# Design review: a nanobody against CDP-paratose 2-epimerase

Target, a bacterial CDP-paratose 2-epimerase: MHEYYNEIVVPEKIQTVFEFFNTPENLQELMPSFMSFKLLTPGKLETKEGAVFDYIVKVFGIPNRWTTYITDYDPPYSFADIQLKGPNSYWHHVHTFKEVDNGTLVSDHIHYILPFGLIGKLGKAVVMGPLINSLFNHRSKVIKDKFGSV

Starting nanobody (VHH): EVQVVESGGGLVQPGGSLRLSCAASGFSVPFSDLFVAWYRQAPGNQHERVAIILPYGHTRYRDSVKGRFTISRDNAKNTGYLQMNSLKSEDTAVYYCATIPNNEDLGTDKYMYWGQGTQVTVSS

Structure prediction before any mutation:
Amino acid sequence: MHEYYNEIVVPEKIQTVFEFFNTPENLQELMPSFMSFKLLTPGKLETKEGAVFDYIVKVFGIPNRWTTYITDYDPPYSFADIQLKGPNSYWHHVHTFKEVDNGTLVSDHIHYILPFGLIGKLGKAVVMGPLINSLFNHRSKVIKDKFGSV
Amino acid sequence: EVQVVESGGGLVQPGGSLRLSCAASGFSVPFSDLFVAWYRQAPGNQHERVAIILPYGHTRYRDSVKGRFTISRDNAKNTGYLQMNSLKSEDTAVYYCATIPNNEDLGTDKYMYWGQGTQVTVSS
């Protein structure tokens, strides 16, 4: 079981920050240049407890199907999602938003397990750790560019 | 073939207890990779999620049952459980187990597998 934790404070109201993350179409804006994102779920999307979203996520041009299920939804303070289908054996992501003195604290807490298999284990052990770090470093940069830094 | 079977429902007085069981089989992934949810539906109402347990122990409860209901699993027995204590008349419903596999390949886009339901009736 691997774990990733990140937090960032942005100088903006909690409701405004939550609404950005509560909008699935905005995920594409968070992707670094070696990744791309295409939402497959048709129509207007609503994030809520029990919602299911389908994506194609390309990593270095290689497409991966990703299906997300929203396990918890407590606006504007938190929501959580799990991978139903995708490249990991397990993925659970908790998004938390907290009012602080100079803005909103945005936290990401991820628990994940890389897929089993000799080829998958070897390739993912070398690549997945740095990829996740790259993704969330880019995500933090985009959030700071959009909402400002404290 | 995938099978999800609930048991343990019945008639109980207010303040009583019941334990529901959910036996799941026929998935290509281990039971430990499933998440298990309990839903309920009273006549005239929509399905509502009562509790969910993820792989590796994360649990979530509907506010109206927190402190009274406990979801658990026994991976060695391929079984999920819902312990219901301090039952109230508003808990009367058909209870459904839903199982959701991670990365299951059954040749369909189906994500949730439901049992037939078990009746829980809380009445004096």
């Amino acid at each position: 079981m691997h774990e990733y934790y990140n937090e960032i404070v942005v100088p903006e109201k909690i409701q405004t920050v939550f609404e950005f993350f509560n909008t699935p179409e905005n995920l594409q804006e968070l992707m670094p240049s070696f990744m791309s994102f295409k939402l497959l779920t048709p129509g207007k999307l609503e994030t809520k407890e029990g919602a299911v979203f389908d994506y194609i996520v390309k990593v270095f041009g290689i497409p991966n199907r990703w299906t997300t299920y929203i396990t918890d939804y407590d606006p504007p303070y938190s929501f959580a999602d799990i991978q139903l289908k995708g490249p990991n054996s397990y993925w659970h992501h908790v998004h938390t938003f907290k009012e602080v003195d100079n803005g909103t604290l945005v936290s990401d807490h991820i628990h994940y397990i890389l897929p089993f298999g000799l080829i998958g284990k070897l390739g993912k052990a070398v690549v997945m750790g740095p990829l996740i770090n790259s993704l969330f470093n880019h995500r933090s940069k985009v959030i700071k560019d959009k909402f400002g830094s404290v | 073939e995938v099978q999800v079977v609930e048991s343990g429902g019945g008639l109980v007085q207010p303040g009583g207890s019941l334990r529901l069981s959910c036996a799941a089989s026929g998935f290509s992934v281990p039971f430990s990779d499933l998440f298990v949810a309990w839903y309920r539906q009273a006549p005239g109402n929509q399905h509502e999620r009562v509790a969910i347990i993820l792989p590796y122990g994360h649990t979530r409860y509907r506010d109206s049952v927190k402190g009274r209901f406990t979801i658990s699993r026994d991976n060695a027995k391929n079984t999920g459980y819902l312990q219901m204590n301090s039952l109230k008349s508003e808990d009367t419903a058909v209870y459904y187990c839903a199982t959701i596999p991670n990365n299951e390949d059954l040749g369909t886009d189906k994500y949730m597998y439901w049992g037939q339901g078990t009746q829980v009736t809380v009445s004096s």

The site lay mostly on the target's β-strands, where Tyr69, Ile82, Leu84, Tyr90 and His92 offered aliphatic and aromatic surface, with the acidic Glu49 and Asp72 alongside. The starting binder met it with all three complementarity-determining loops (CDRs) and part of its framework. Numbering is sequential along each chain and follows no antibody scheme.

All structures and changes in binding described here were computed, not measured. Each mutant carried one replacement in the binder and was compared with the reference, meaning the best design up to that point.

## 1. Isoleucine in place of Pro55

Taken on its own, isoleucine in place of Pro55 appeared neutral for predicted binding. Both side chains rested against the target's Tyr90 from CDR2, and in the mutant the binder's Phe35 reached that ring too. One modest nonpolar side chain seemed to serve as well as the other, and the starting design remained the reference.

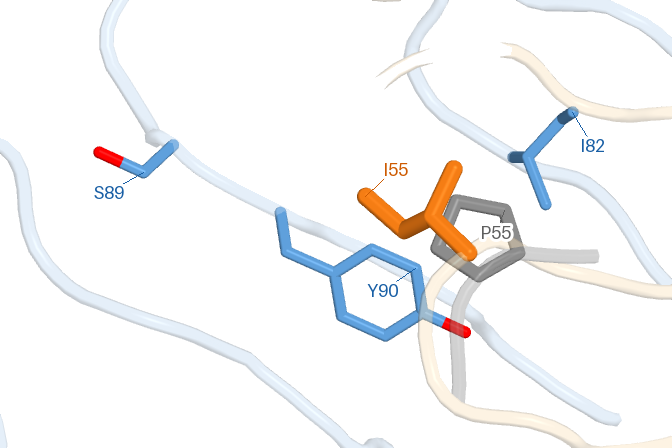
Isoleucine (orange) in place of Pro55 (gray), with the target's Ile82, Ser89 and Tyr90 in blue. Here and below, any dashes link polar atoms that lie close in one sampled model; the text counts only contacts that most of the models share.

## 2. Tryptophan in place of Arg60

With tryptophan in place of Arg60, predicted affinity for the target decreased sharply. This CDR2 arginine had lain against the target's Asp72 and formed a salt bridge with it. The mutant could not be placed reliably, so a poor fit between the bulky indole and the acidic patch was only an inference. Arginine was kept.

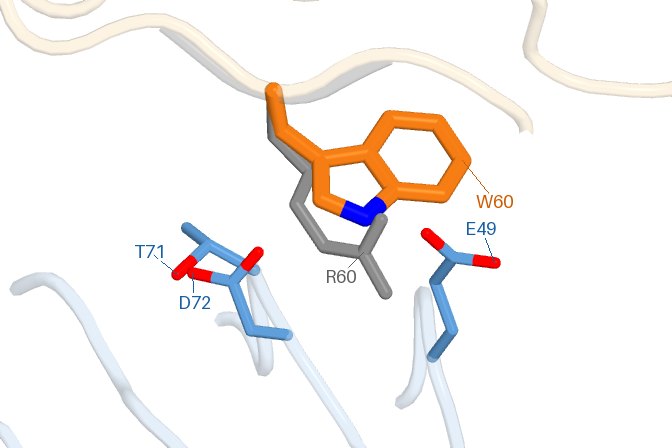
Tryptophan in place of Arg60, laid onto the earlier pose beside the target's Glu49, Thr71 and Asp72.

## 3. Alanine in place of Tyr56

The computed verdict on alanine in place of Tyr56 was much weaker binding. From CDR2, the tyrosine had covered the target's Met1, Tyr90 and Ile113. No dependable complex emerged for the mutant, but a lone methyl group was probably too small to supply that packing. The replacement was dropped.

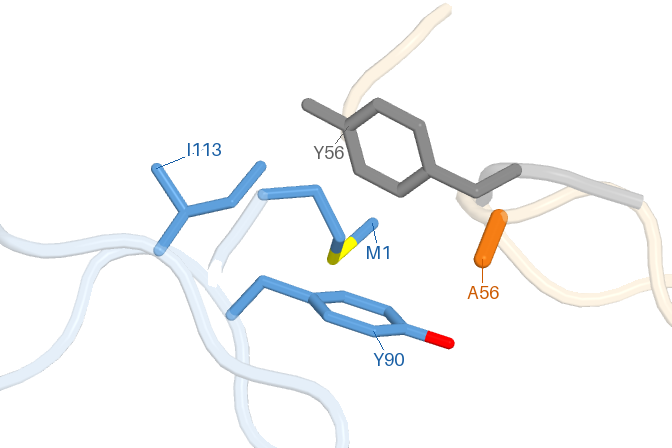
Alanine in place of Tyr56, overlaid on the earlier pose with the target's Met1, Tyr90 and Ile113.

## 4. Asparagine in place of Leu54

Relative to the reference, asparagine in place of Leu54 was predicted to make a far poorer binder. The CDR2 leucine had sat against the target's Ile82 and His92, whereas the mutant's position was uncertain. Asparagine is similar in size but polar, and burying its amide there would likely cost hydration with little return. Leucine stayed.

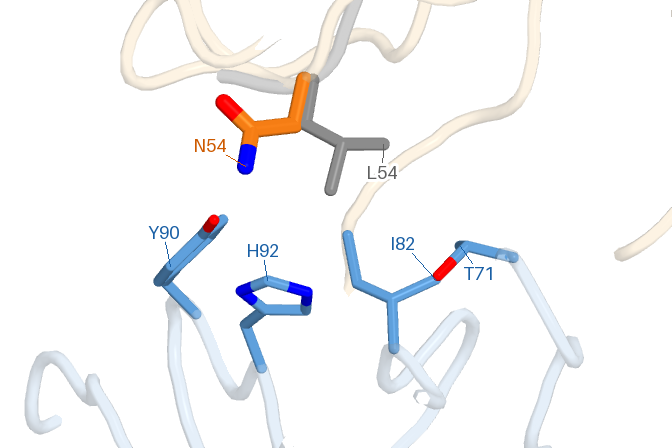
Asparagine in place of Leu54, set on the earlier pose among the target's Thr71, Ile82, Tyr90 and His92.

## 5. Aspartate in place of Asn102

By itself, aspartate in place of Asn102 appeared to strongly disfavor binding in the model. This CDR3 asparagine had hydrogen-bonded to the target's Gln83 and Ser89 backbone. The mutant gave no trustworthy structure and was set aside. A carboxylate cannot donate hydrogen bonds, and its charge may have been costly near the target's Ile82 and Leu84.

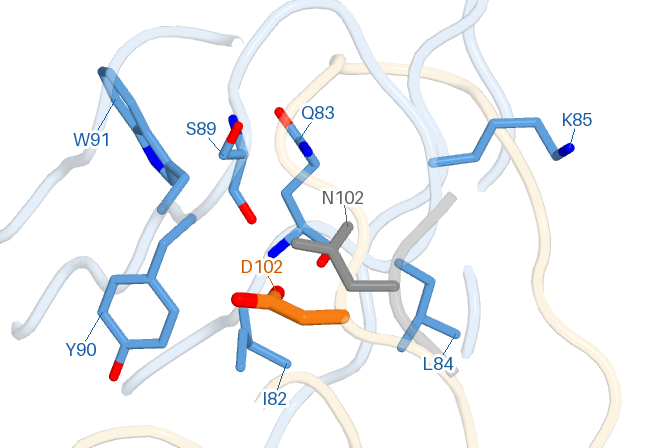
Aspartate in place of Asn102, superimposed on the earlier pose near the target's Ile82, Gln83, Leu84 and Ser89.

## 6. Tyrosine in place of Asn102

The predicted affinity of the mutant with tyrosine in place of Asn102 decreased, though less severely than with aspartate. Its placement was too uncertain to show what became of the hydrogen bonds to the target's Gln83 and Ser89. The long, rigid ring may have exceeded the available space, and the reference was unchanged.

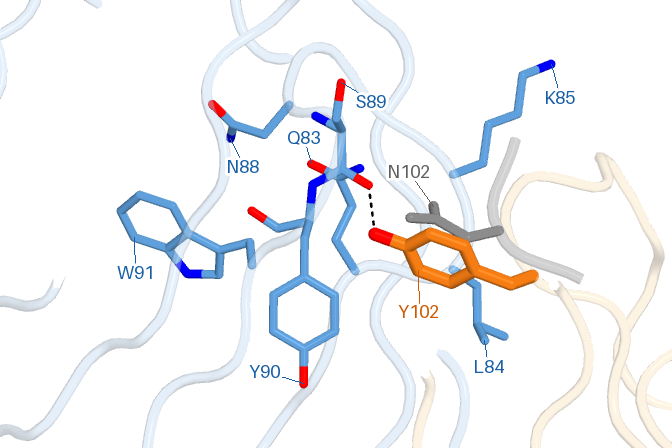
Tyrosine in place of Asn102, with the target's Gln83, Leu84, Ser89 and Tyr90.

## 7. Leucine in place of Asn102

For leucine in place of Asn102, the computed verdict was improved binding. The asparagine's hydrogen bonds gave way to packing against the target's Ile82, Leu84 and Tyr90. The binder's Asn103 shifted its hydrogen bonding from the target backbone at Gly86 and Asn88 to Ser89, and the binder's Tyr111 gained contact with the target's Tyr69.

These surroundings apparently suited a medium-sized hydrophobic side chain better than an amide, a charge or a large ring. This mutant became the reference.

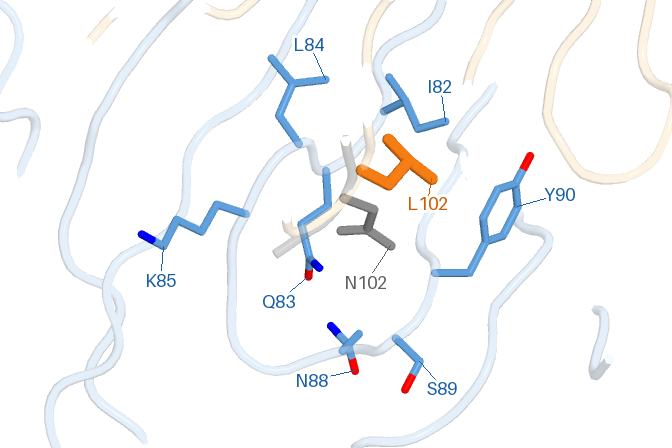
Leucine in place of Asn102, with the target's Ile82, Leu84, Ser89 and Tyr90.

## 8. Tryptophan in place of Pro55

Against the new reference, tryptophan in place of Pro55 made a much poorer predicted binder. Proline had touched the target's Tyr90, while the mutant had no well-defined binding arrangement. Since isoleucine had been tolerated, excess bulk was the likeliest cause. Proline was retained.

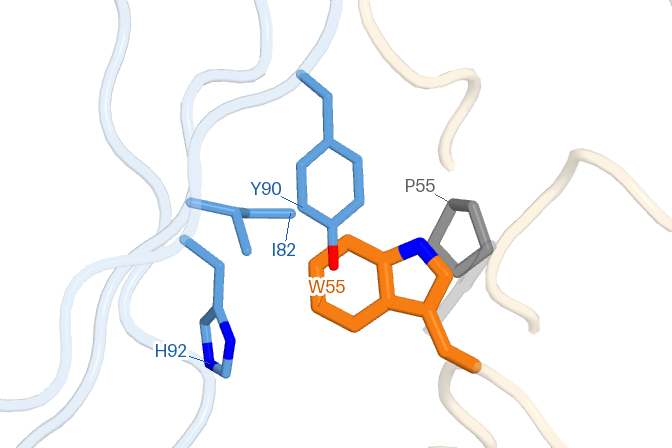
Tryptophan in place of Pro55, beside the target's Ile82, Tyr90 and His92.

## 9. Asparagine in place of Leu54, with Leu102 present

As the sole change to the Leu102 reference, asparagine in place of Leu54 again appeared to strongly disfavor predicted binding. Leu54 had here contacted the target's Thr71, Ile82 and His92, and the mutant once more lacked a reliable placement. The added CDR3 packing seemingly could not offset a polar residue at this position, so leucine remained.

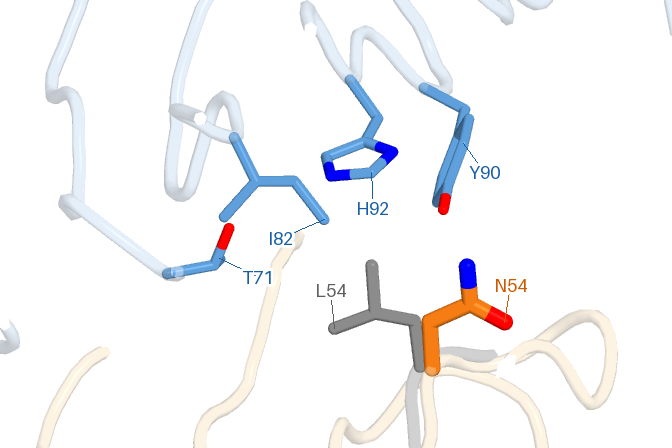
Asparagine in place of Leu54, laid onto the earlier pose with the target's Thr71, Ile82, Tyr90 and His92.

## 10. Threonine in place of Arg60

With threonine in place of Arg60, modelled affinity increased. Threonine kept the contact with the target's Asp72 but exchanged the salt bridge for a hydrogen bond. Elsewhere, the target's Tyr69 gained a hydrogen bond from the binder's Arg49 and lost its contact with the binder's Tyr111.

A short hydroxyl-bearing side chain may have engaged the carboxylate while giving up less flexibility than arginine. This also suggested that lost charge alone had not caused the earlier tryptophan result. Thr60 joined Leu102 in the reference.

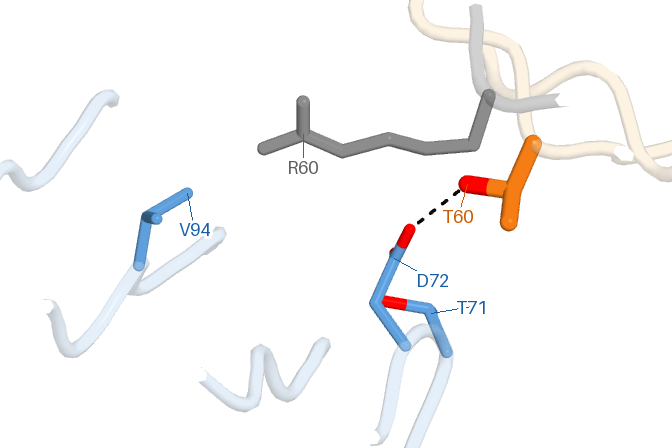
Threonine in place of Arg60, with the target's Thr71, Asp72 and Val94.

## 11. Asparagine in place of Tyr56

The verdict on asparagine in place of Tyr56 was a large loss of predicted binding. Tyrosine had still spanned the target's Met1, Tyr90 and Ile113, and the mutant's contacts could not be assigned with confidence. As with alanine, too little nonpolar surface was a plausible reason. Tyrosine was kept.

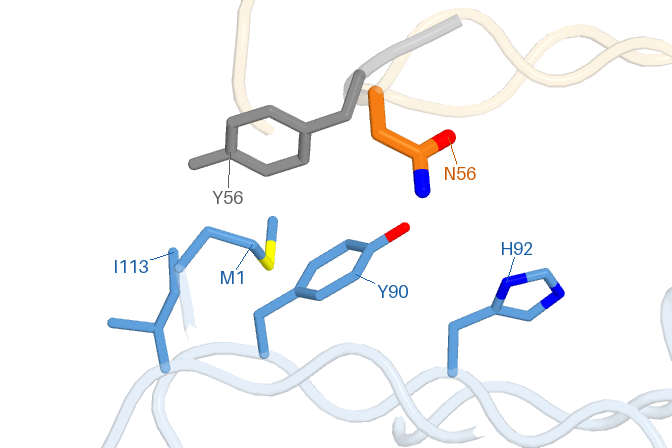
Asparagine in place of Tyr56, overlaid on the earlier pose near the target's Met1, Tyr90, His92 and Ile113.

## 12. Tyrosine in place of Asn103

Compared with the reference, tyrosine in place of Asn103 gave a poorer binder in the prediction. This CDR3 position kept its main-chain hydrogen bond with the target's Leu84. It lost the bond to the target's Ser89 backbone, instead bonding to Gln83 and the Asn88 backbone and lying against Asn88 and Ser89.

Farther away, the binder's Arg49 traded its bond to the target's Tyr69 for a salt bridge with Asp72, while the binder's Leu54 lost contact with the target's Thr71 and its His58 lost a hydrogen bond to Asp72. Accommodating the ring may have disturbed CDR2, and the replacement was not kept.

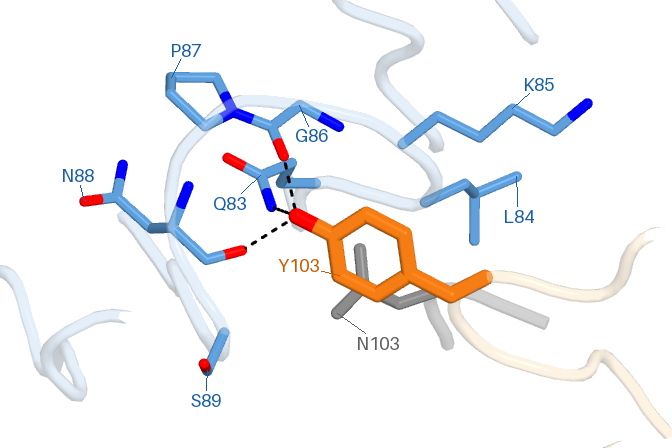
Tyrosine in place of Asn103, along the target's segment from Gln83 to Ser89.

## 13. Proline in place of Glu104

Taken alone, proline in place of Glu104 appeared to disfavor computed binding. The CDR3 glutamate had only grazed the target's Lys85, and proline merely brushed Leu84 and Lys85. However, the binder's Asn103 lost its bond to the target's Ser89, the binder's Leu54 left the target's Ile82, and Arg49 switched partners as in the preceding mutant. Proline restricts the backbone and lacks an amide hydrogen, so it may have reshaped the loop. Glutamate stayed.

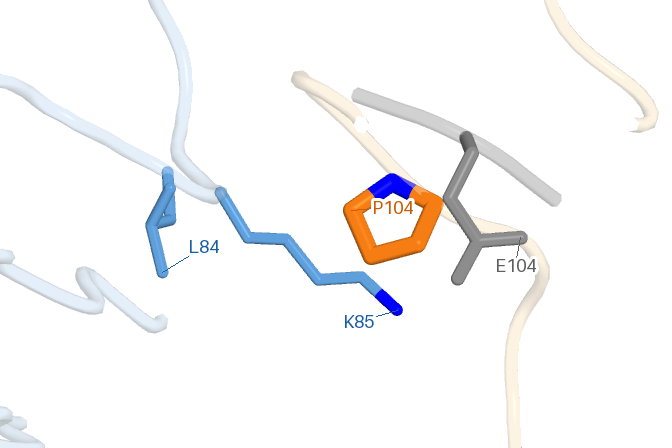
Proline in place of Glu104, with the target's Leu84 and Lys85.

## 14. Methionine in place of Phe35

Predicted affinity rose with methionine in place of Phe35. The CDR1 phenylalanine had contacted the target's Tyr69, Ile82 and Leu84, and methionine retained Tyr69 and Ile82. The binder's Ile100 also lost contact with Leu84, but its Tyr111 returned to Tyr69, and its Arg49 exchanged the Tyr69 hydrogen bond for a salt bridge to the target's Asp72.

That salt bridge had also appeared in poorer mutants, and the contacts did not clearly explain the gain. A flexible thioether perhaps fitted better than a rigid ring. Met35 was carried forward.

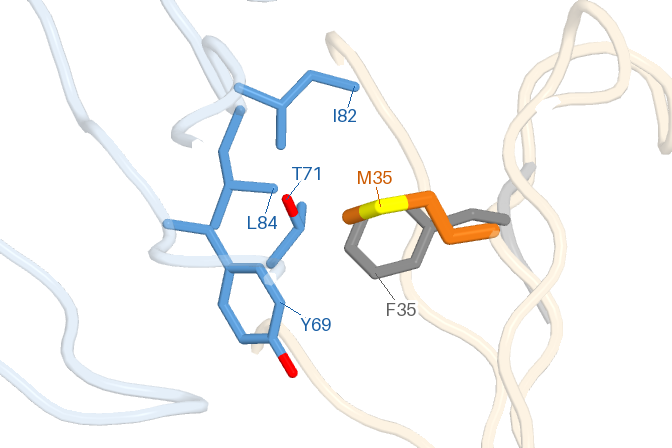
Methionine in place of Phe35, with the target's Tyr69, Thr71, Ile82 and Leu84.

## 15. Leucine in place of Tyr56

On leucine in place of Tyr56, the verdict was steady predicted binding. Leucine maintained contact with the target's Tyr90 but no longer reached Met1 or Ile113. Alongside the alanine and asparagine results, this suggested that hydrophobic bulk against Tyr90 mattered more than aromaticity or reach. The reference kept its tyrosine.

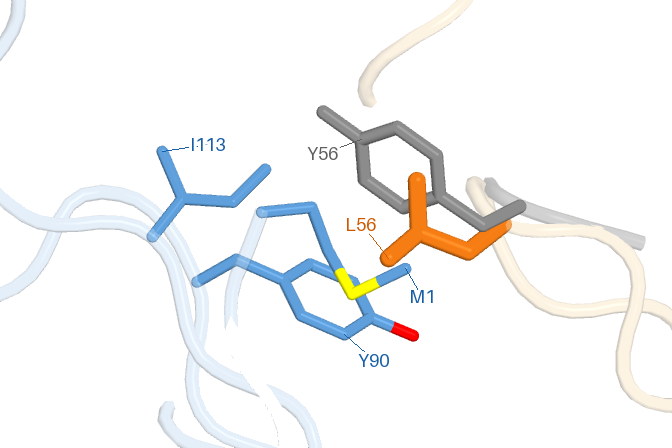
Leucine in place of Tyr56, with the target's Met1, Tyr90 and Ile113.

## The best design and what the target favored

The best design was mutant 14, which combined Met35, Thr60 and Leu102. It gave a confidently modelled interface and was predicted to bind far better than the start.

Its sequence: EVQVVESGGGLVQPGGSLRLSCAASGFSVPFSDLMVAWYRQAPGNQHERVAIILPYGHTTYRDSVKGRFTISRDNAKNTGYLQMNSLKSEDTAVYYCATIPLNEDLGTDKYMYWGQGTQVTVSS

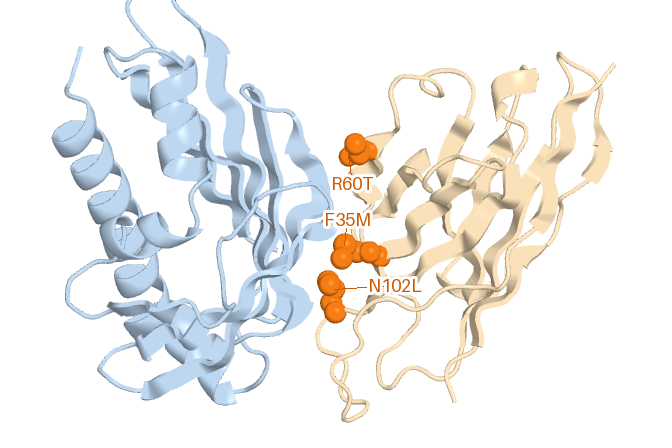
The whole final complex, with the target pale blue, the binder pale orange and the changed side chains Met35, Thr60 and Leu102 as orange spheres.

The predictions favored moderately sized hydrophobic side chains over the target's strands: leucine at binder position 102 against Ile82, Leu84 and Tyr90, methionine at 35 against Tyr69 and Ile82, and leucine at 54 against Thr71 and His92. Around the target's Tyr90, they accepted proline or isoleucine at binder position 55 and tyrosine or leucine at 56.

The favored design also met the target's acidic residues with polar partners, pairing binder Thr60 with Asp72 and framework Arg49, which was never varied, with Glu49 and Asp72. Its Asn103 and Glu104 hydrogen-bonded along the target's Leu84, Lys85 and Ser89. In the binder, the predictions argued against tryptophan at 55 or 60, tyrosine at 102 or 103, aspartate at 102, asparagine at 54 or 56, alanine at 56, and proline at 104.